Engineer: How does a minibinder grip a surface where hydrophobic side chains lie among many lysines and arginines? The target is the ribonuclease P protein component from Desulfobacterales.

Target sequence: MRRTFTKTDRLRKSQEFKALSKKGKRHFSKLFIIICQKNNASRSRLGITVSKKVGKAVTRNRIKRIIRNFFRLNRHFLKESLDINVIARKASGEAEATAMCNQLEEWIKKVSDTRQE

Starting binder: QEGYNFIQGQFETKEAFIAAAKKSYKFLKENPDANPAFAYSYVEEEPGEPPRNYIVILDRDENGNVKVDLELYTGDEDEDFEIDLQ

In silico complex, binder last:
């Protein structure tokens, strides 16, 4: 089981973000907006957007680390390769890590249960 | 369950996006016992510019007050924007 997060696991190119923005499936929750779409790559790729409105750099970096760590540990539940952008809503700045992980788990369950048939 | 199942819409024009936000805001203000959540989006494209992603989320906080979150992003960067919901 792969448990590392490398540069190839990141959503980095302008074209990838553009395609995801136009056609990605949106999942909304109290702490996050998650946009995802099946990709043609051999692995899922993660982008993270944390608004300055969420908090100071220390807080924003903590949120990014929590999201990256969650993805690293849980990507094996994804049945297909996805491009994913996780947008942290303002409330995430005051949220405990457990609450963030629970909402990310809910997204994984939805994506897996839907089976994108 | 509650709060995880947003009433969603993606709109082709900024005008329709704003109109939907206004309608949902008014609904929540006029119906304090109702607790739906709304999430609307609009993608603005300009030639030679990266696409701009507008999102509005309307729900209630733990005190029952109407809460409006506005997000504008371009890739992994965010910007401010405002909507007159009155």
């Amino acid at each position: 089981m792969r448990r590392t997060f490398t540069k190839t696991d990141r959503l980095r190119k302008s074209q990838e973000f553009k395609a995801l923005s136009k056609k990605g499936k949106r999942h909304f929750s109290k702490l996050f907006i998650i946009i995802c779409q099946k990709n043609n790559a051999s692995r899922s790729r993660l982008g993270i957007t944390v608004s300055k409105k969420v908090g100071k750099a220390v807080t924003r970096n903590r949120i990014k680390r929590i999201i990256r760590n969650f993805f690293r540990l849980n990507r094996h539940f994804l049945k297909e390769s996805l491009d994913i952008n996780v947008i942290a809503r303002k409330a995430s700045g005051e949220a405990e890590a457990t609450a963030m992980c629970n909402q990310l788990e809910e997204w994984i369950k939805k994506v897996s249960d839907t089976r994108q048939e | 369950q509650e709060g995880y199942n947003f009433i969603q819409g993606q709109f082709e024009t900024k005008e329709a996006f704003i109109a939907a936000a206004k309608k949902s805001y008014k609904f929540l203000k006029e119906n304090p016992d109702a607790n739906p959540a709304f999430a609307y989006s609009y993608v603005e494209e300009e030639p030679g510019e990266p696409p701009r992603n507008y999102i509005v989320i309307l729900d209630r906080d733990e005190n029952g007050n109407v809460k409006v979150d506005l997000e504008l992003y371009t890739g992994d960067e965010d910007e401010d924007f405002e909507i007159d919901l009155q």

Analyst: All structures and mutation effects here come from computational prediction rather than measurement. Each round modifies the best design so far, called the parent.

Engineer: What does A39V do in the binder's second strand?

Analyst: It is predicted to diminish binding. A39 rests against target F28, and the valine variant has no reliable pose. Branching so near the backbone may fit poorly here.

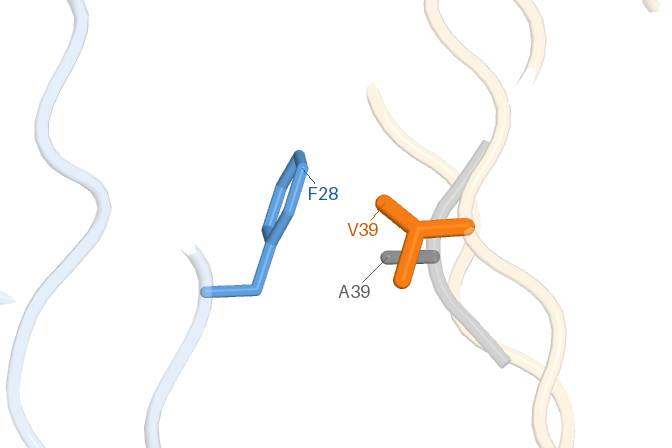
A39V beside target F28, with the old side chain gray, the new one orange and target residues blue. In every panel, a dashed line is a polar contact in that particular model; the text counts only contacts that most of the models share.

Engineer: And I57R with Y73Q, in the third and fourth strands?

Analyst: The pair is predicted to be strongly deleterious. I57 lies against target F28, I33 and R89, and Y73 against target I87. Both give way to more polar side chains, and no dependable pose remains. This round cannot separate their effects.

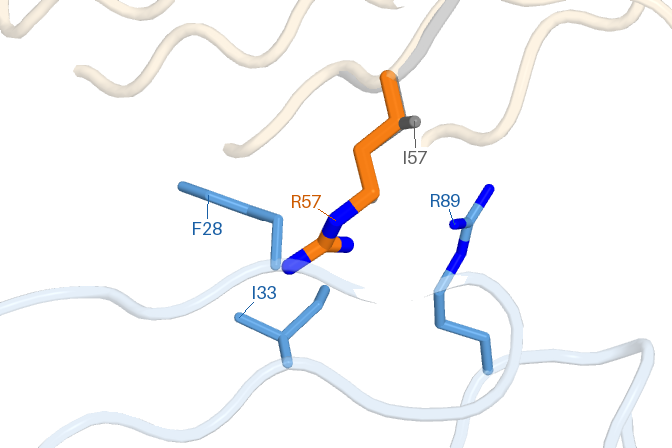
I57R overlaid on the parent's pose, with target F28, I33 and R89.

Engineer: What about I57R with Q8M, in the first strand?

Analyst: This is predicted to diminish binding sharply. The parent's Q8 and I57 both touch target F28, but the variant cannot be placed with confidence, leaving methionine's role unknown.

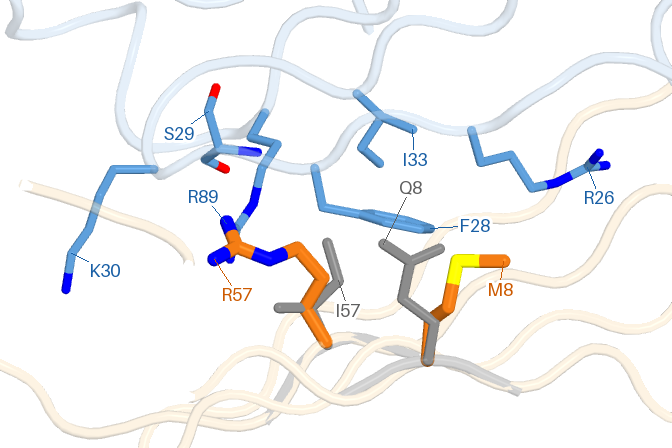
Q8M and I57R on the parent's pose, near target R26, F28, I33 and R89.

Engineer: And I57R alone?

Analyst: It is predicted to be strongly deleterious by itself, again without a reliable pose. Arginine probably puts an unwelcome charge on the hydrophobic patch at target F28 and I33, next to the target's positive R89.

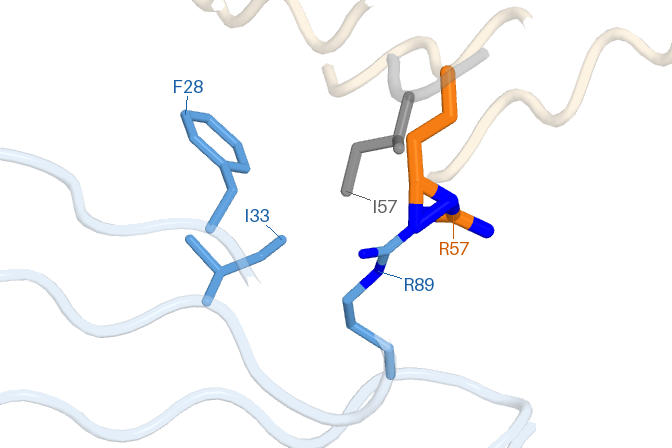
I57R with target F28, I33 and R89.

Engineer: What happens with the loop mutation E45R?

Analyst: It is predicted to diminish binding. E45 forms a salt bridge with target K22, so reversing the charge plausibly turns attraction into repulsion, though the variant's placement is uncertain.

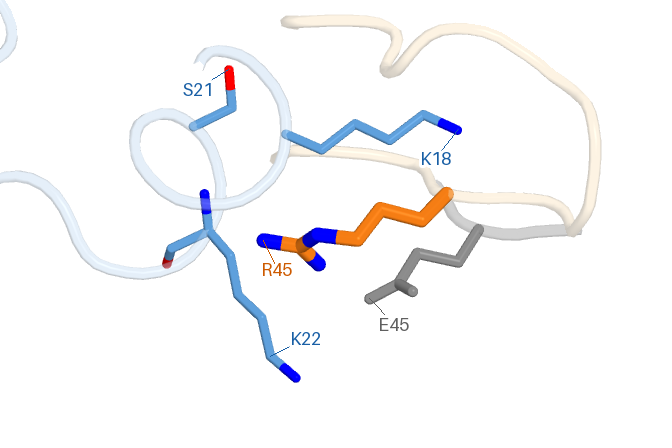
E45R near target K18, S21 and K22.

Engineer: How about N53G, in the third strand?

Analyst: It is predicted to be neutral, so the parent stays. A hydrogen bond to target S21 goes and the binder shifts. Its Q10 and V43 now reach target K22, and its E71 pairs with target K53, which may compensate.

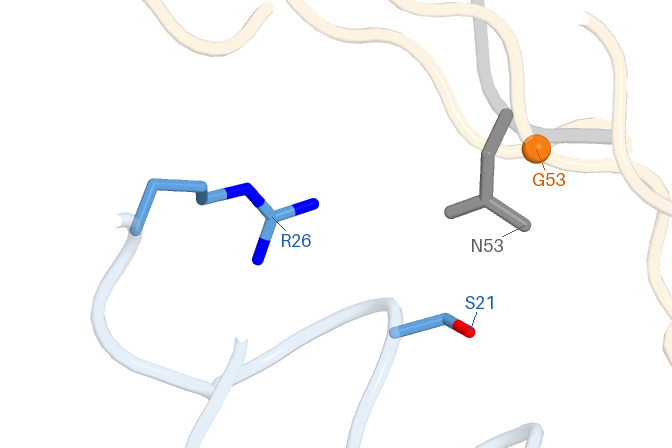
N53G with target S21 and R26.

Engineer: And the loop mutations G75N and D76G?

Analyst: Together they are predicted to be neutral and are not kept. Both original residues only graze the target. N75 settles against target F17 while G76 skims target T49, with no evident net benefit.

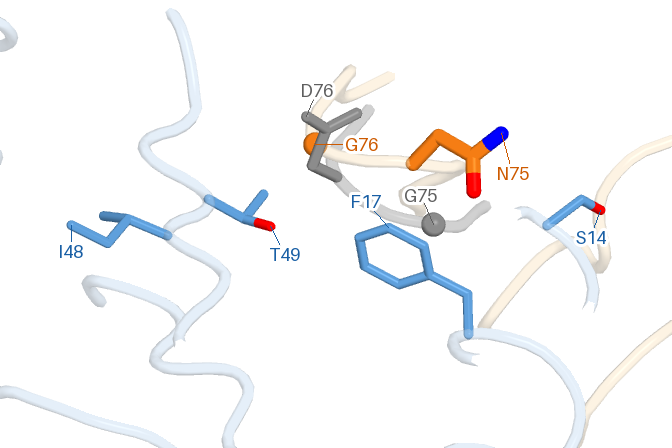
G75N and D76G near target S14, F17, I48 and T49.

Engineer: What about I57F with the loop mutation D78A?

Analyst: This pair is predicted to boost binding greatly and becomes the parent. F57 meets target F28, I33 and R89, as isoleucine does, but an aromatic ring may cover that patch more fully. Binder position 78 moves from target S51 to K53, and binder I55 gains contact with target F28. Neither mutation is tested alone, so the credit is shared.

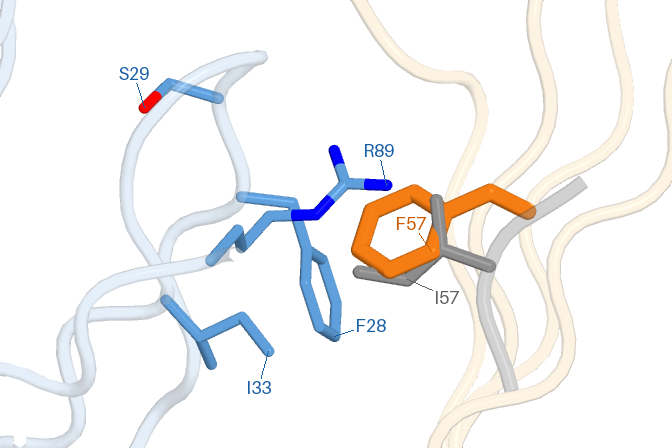
I57F with target F28, S29, I33 and R89.

Engineer: How do F6D and E45D, both in loops, fare?

Analyst: The combination is predicted to be neutral and is set aside. Binder position 6 lets go of target F28 and S29, but binder Y4 moves onto that phenylalanine. D45 bridges to target K18 instead of K22, so either lysine may serve an acid here.

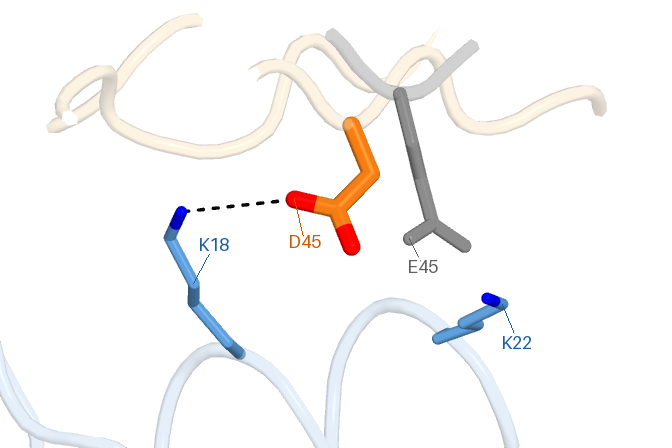
E45D with target K18 and K22.

Engineer: And Y4G, near the binder's amino terminus?

Analyst: It is predicted to be neutral, leaving the parent unchanged. The tyrosine leans on target K30, whereas glycine just brushes target K110. The ring seems dispensable in this parent.

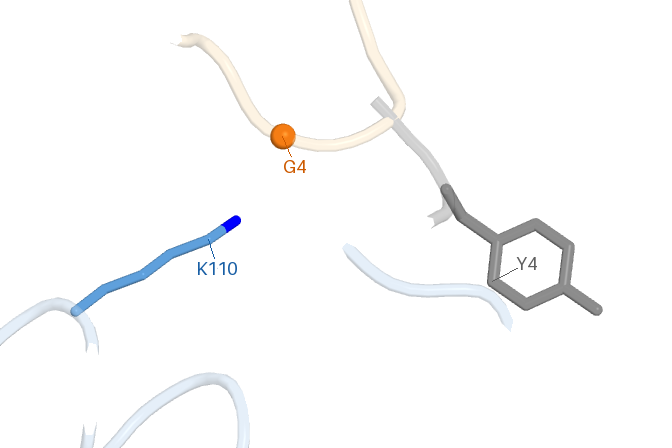
Y4G near target K110, with the parent overlaid on the new pose.

Engineer: What does F6P do?

Analyst: It is predicted to be beneficial and is carried forward. F6 sits against target F28 and S29, while proline hardly reaches F28, which binder Y4 now engages. That tyrosine contact also appears in the neutral round with F6D, so proline may add something else, perhaps a stiffer loop.

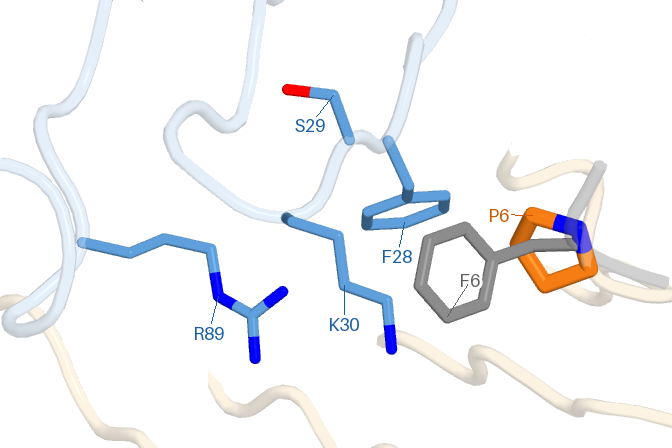
F6P with target F28, S29, K30 and R89.

Engineer: And Y4L on this parent?

Analyst: It is predicted to diminish binding sharply. Y4 now spans target F28, S29 and K30, and leucine keeps only the lysine. Binder D59 also loses its salt bridge to target K30. Since glycine is tolerated before F6P, the tyrosine seems to matter once the neighboring binder phenylalanine is gone.

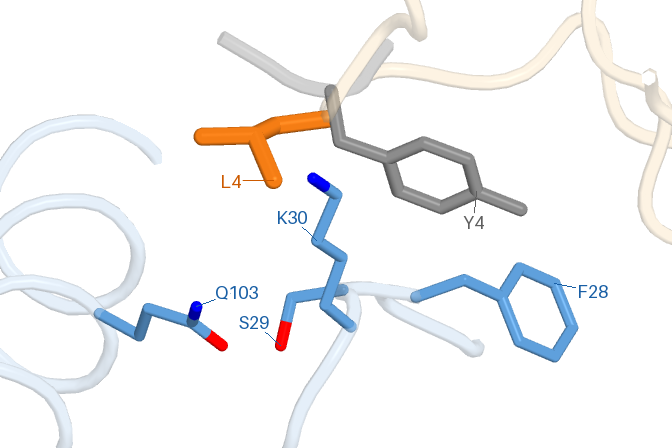
Y4L with target F28, S29, K30 and Q103.

Engineer: What about P51G and D80E, in the binder's loops?

Analyst: They are predicted to be deleterious. Glycine gives up most of proline's packing on target K18 and S21, and E80 fails to keep D80's salt bridge to target K53. Either loss could be responsible, despite new contacts elsewhere.

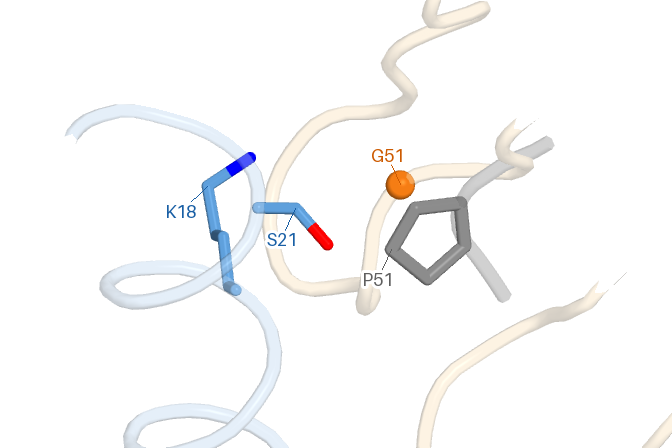
P51G beside target K18 and S21.

Engineer: How does D76I fare?

Analyst: It is predicted to be strongly deleterious. D76 only skirts target T49, V50 and S51, and isoleucine finds no lasting partner, so local contacts do not explain this. The binder shifts, however, losing contacts with target R26 and K30 while gaining another to R26.

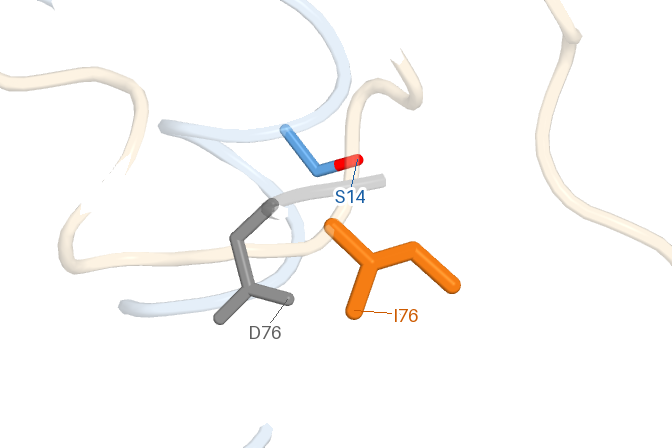
D76I near target S14, with the parent overlaid on the new pose.

Engineer: What about A39F?

Analyst: It is predicted to boost binding and joins the parent. Alanine reaches only target F28, whereas phenylalanine covers target R26, F28 and I33. The pose adjusts, and binder Q8 hydrogen-bonds to target R26. A flat ring apparently reaches surface that the short, branched valine cannot use.

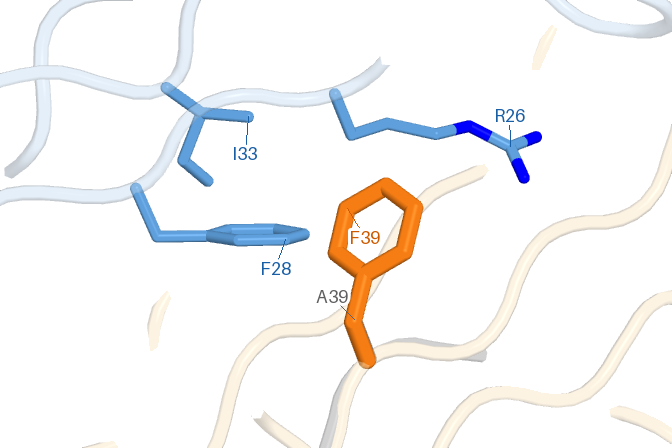
A39F with target R26, F28 and I33, the parent overlaid on the new pose.

Engineer: And F39Q with S41T, along the same strand?

Analyst: These are predicted to diminish binding greatly, leaving no trustworthy pose. Glutamine removes the ring from the hydrophobic patch, and threonine may disturb S41's hydrogen bond to target R26. Their separate effects are unknown.

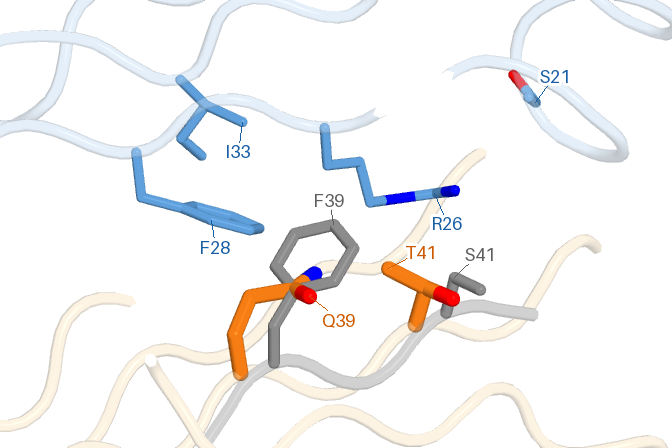
F39Q and S41T with target S21, R26, F28 and I33.

Engineer: What does D69P do in the fourth strand?

Analyst: It is predicted to be strongly deleterious. D69 makes a salt bridge with target R89 and a hydrogen bond to the backbone of target K90. Proline keeps neither, and binder V68 loses its backbone hydrogen bond to K90, suggesting a distorted strand.

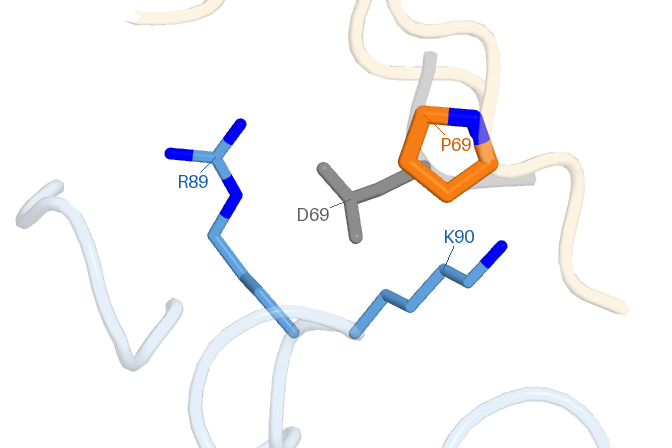
D69P beside target R89 and K90.

Engineer: And E45A?

Analyst: It is predicted to diminish binding. In this parent, E45 pairs with both target K18 and K22, while alanine scarcely meets K18. Alongside the arginine and aspartate variants, this suggests that negative charge is what counts.

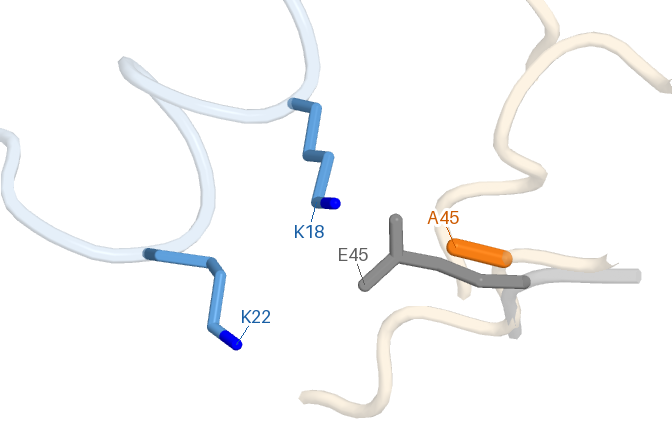
E45A with target K18 and K22.

Engineer: Which design ranks highest overall?

Analyst: The one carrying F6P, A39F, I57F and D78A, which is predicted to bind far better than the start.

Final binder: QEGYNPIQGQFETKEAFIAAAKKSYKFLKENPDANPAFFYSYVEEEPGEPPRNYIVFLDRDENGNVKVDLELYTGDEAEDFEIDLQ

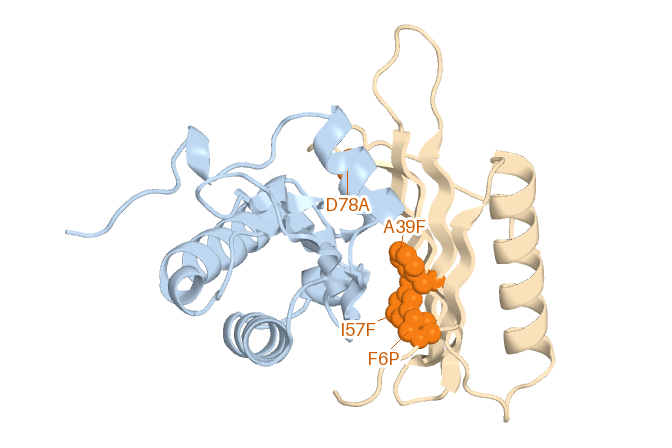
The final complex, with the target pale blue, the binder pale orange and side chains that differ from the start as orange spheres.

Engineer: So what does this target want from a binder?

Analyst: The predictions favor aromatic rings at binder positions 39 and 57, covering target F28 and I33, although F57's benefit is seen only together with A78. Nearby, they favor proline at binder position 6 paired with tyrosine at 4. Around this patch, acids answer the positive charges: binder E45 faces target K18 and K22, and binder D69 faces target R89. Binder P51 and Y73 add packing, though neither is tested alone.

The predictions disfavor arginine at binder position 57, loss of the acid at 45, valine at 39, leucine at 4 alongside P6, isoleucine at 76, and proline at 69, where the strand hydrogen-bonds to the target.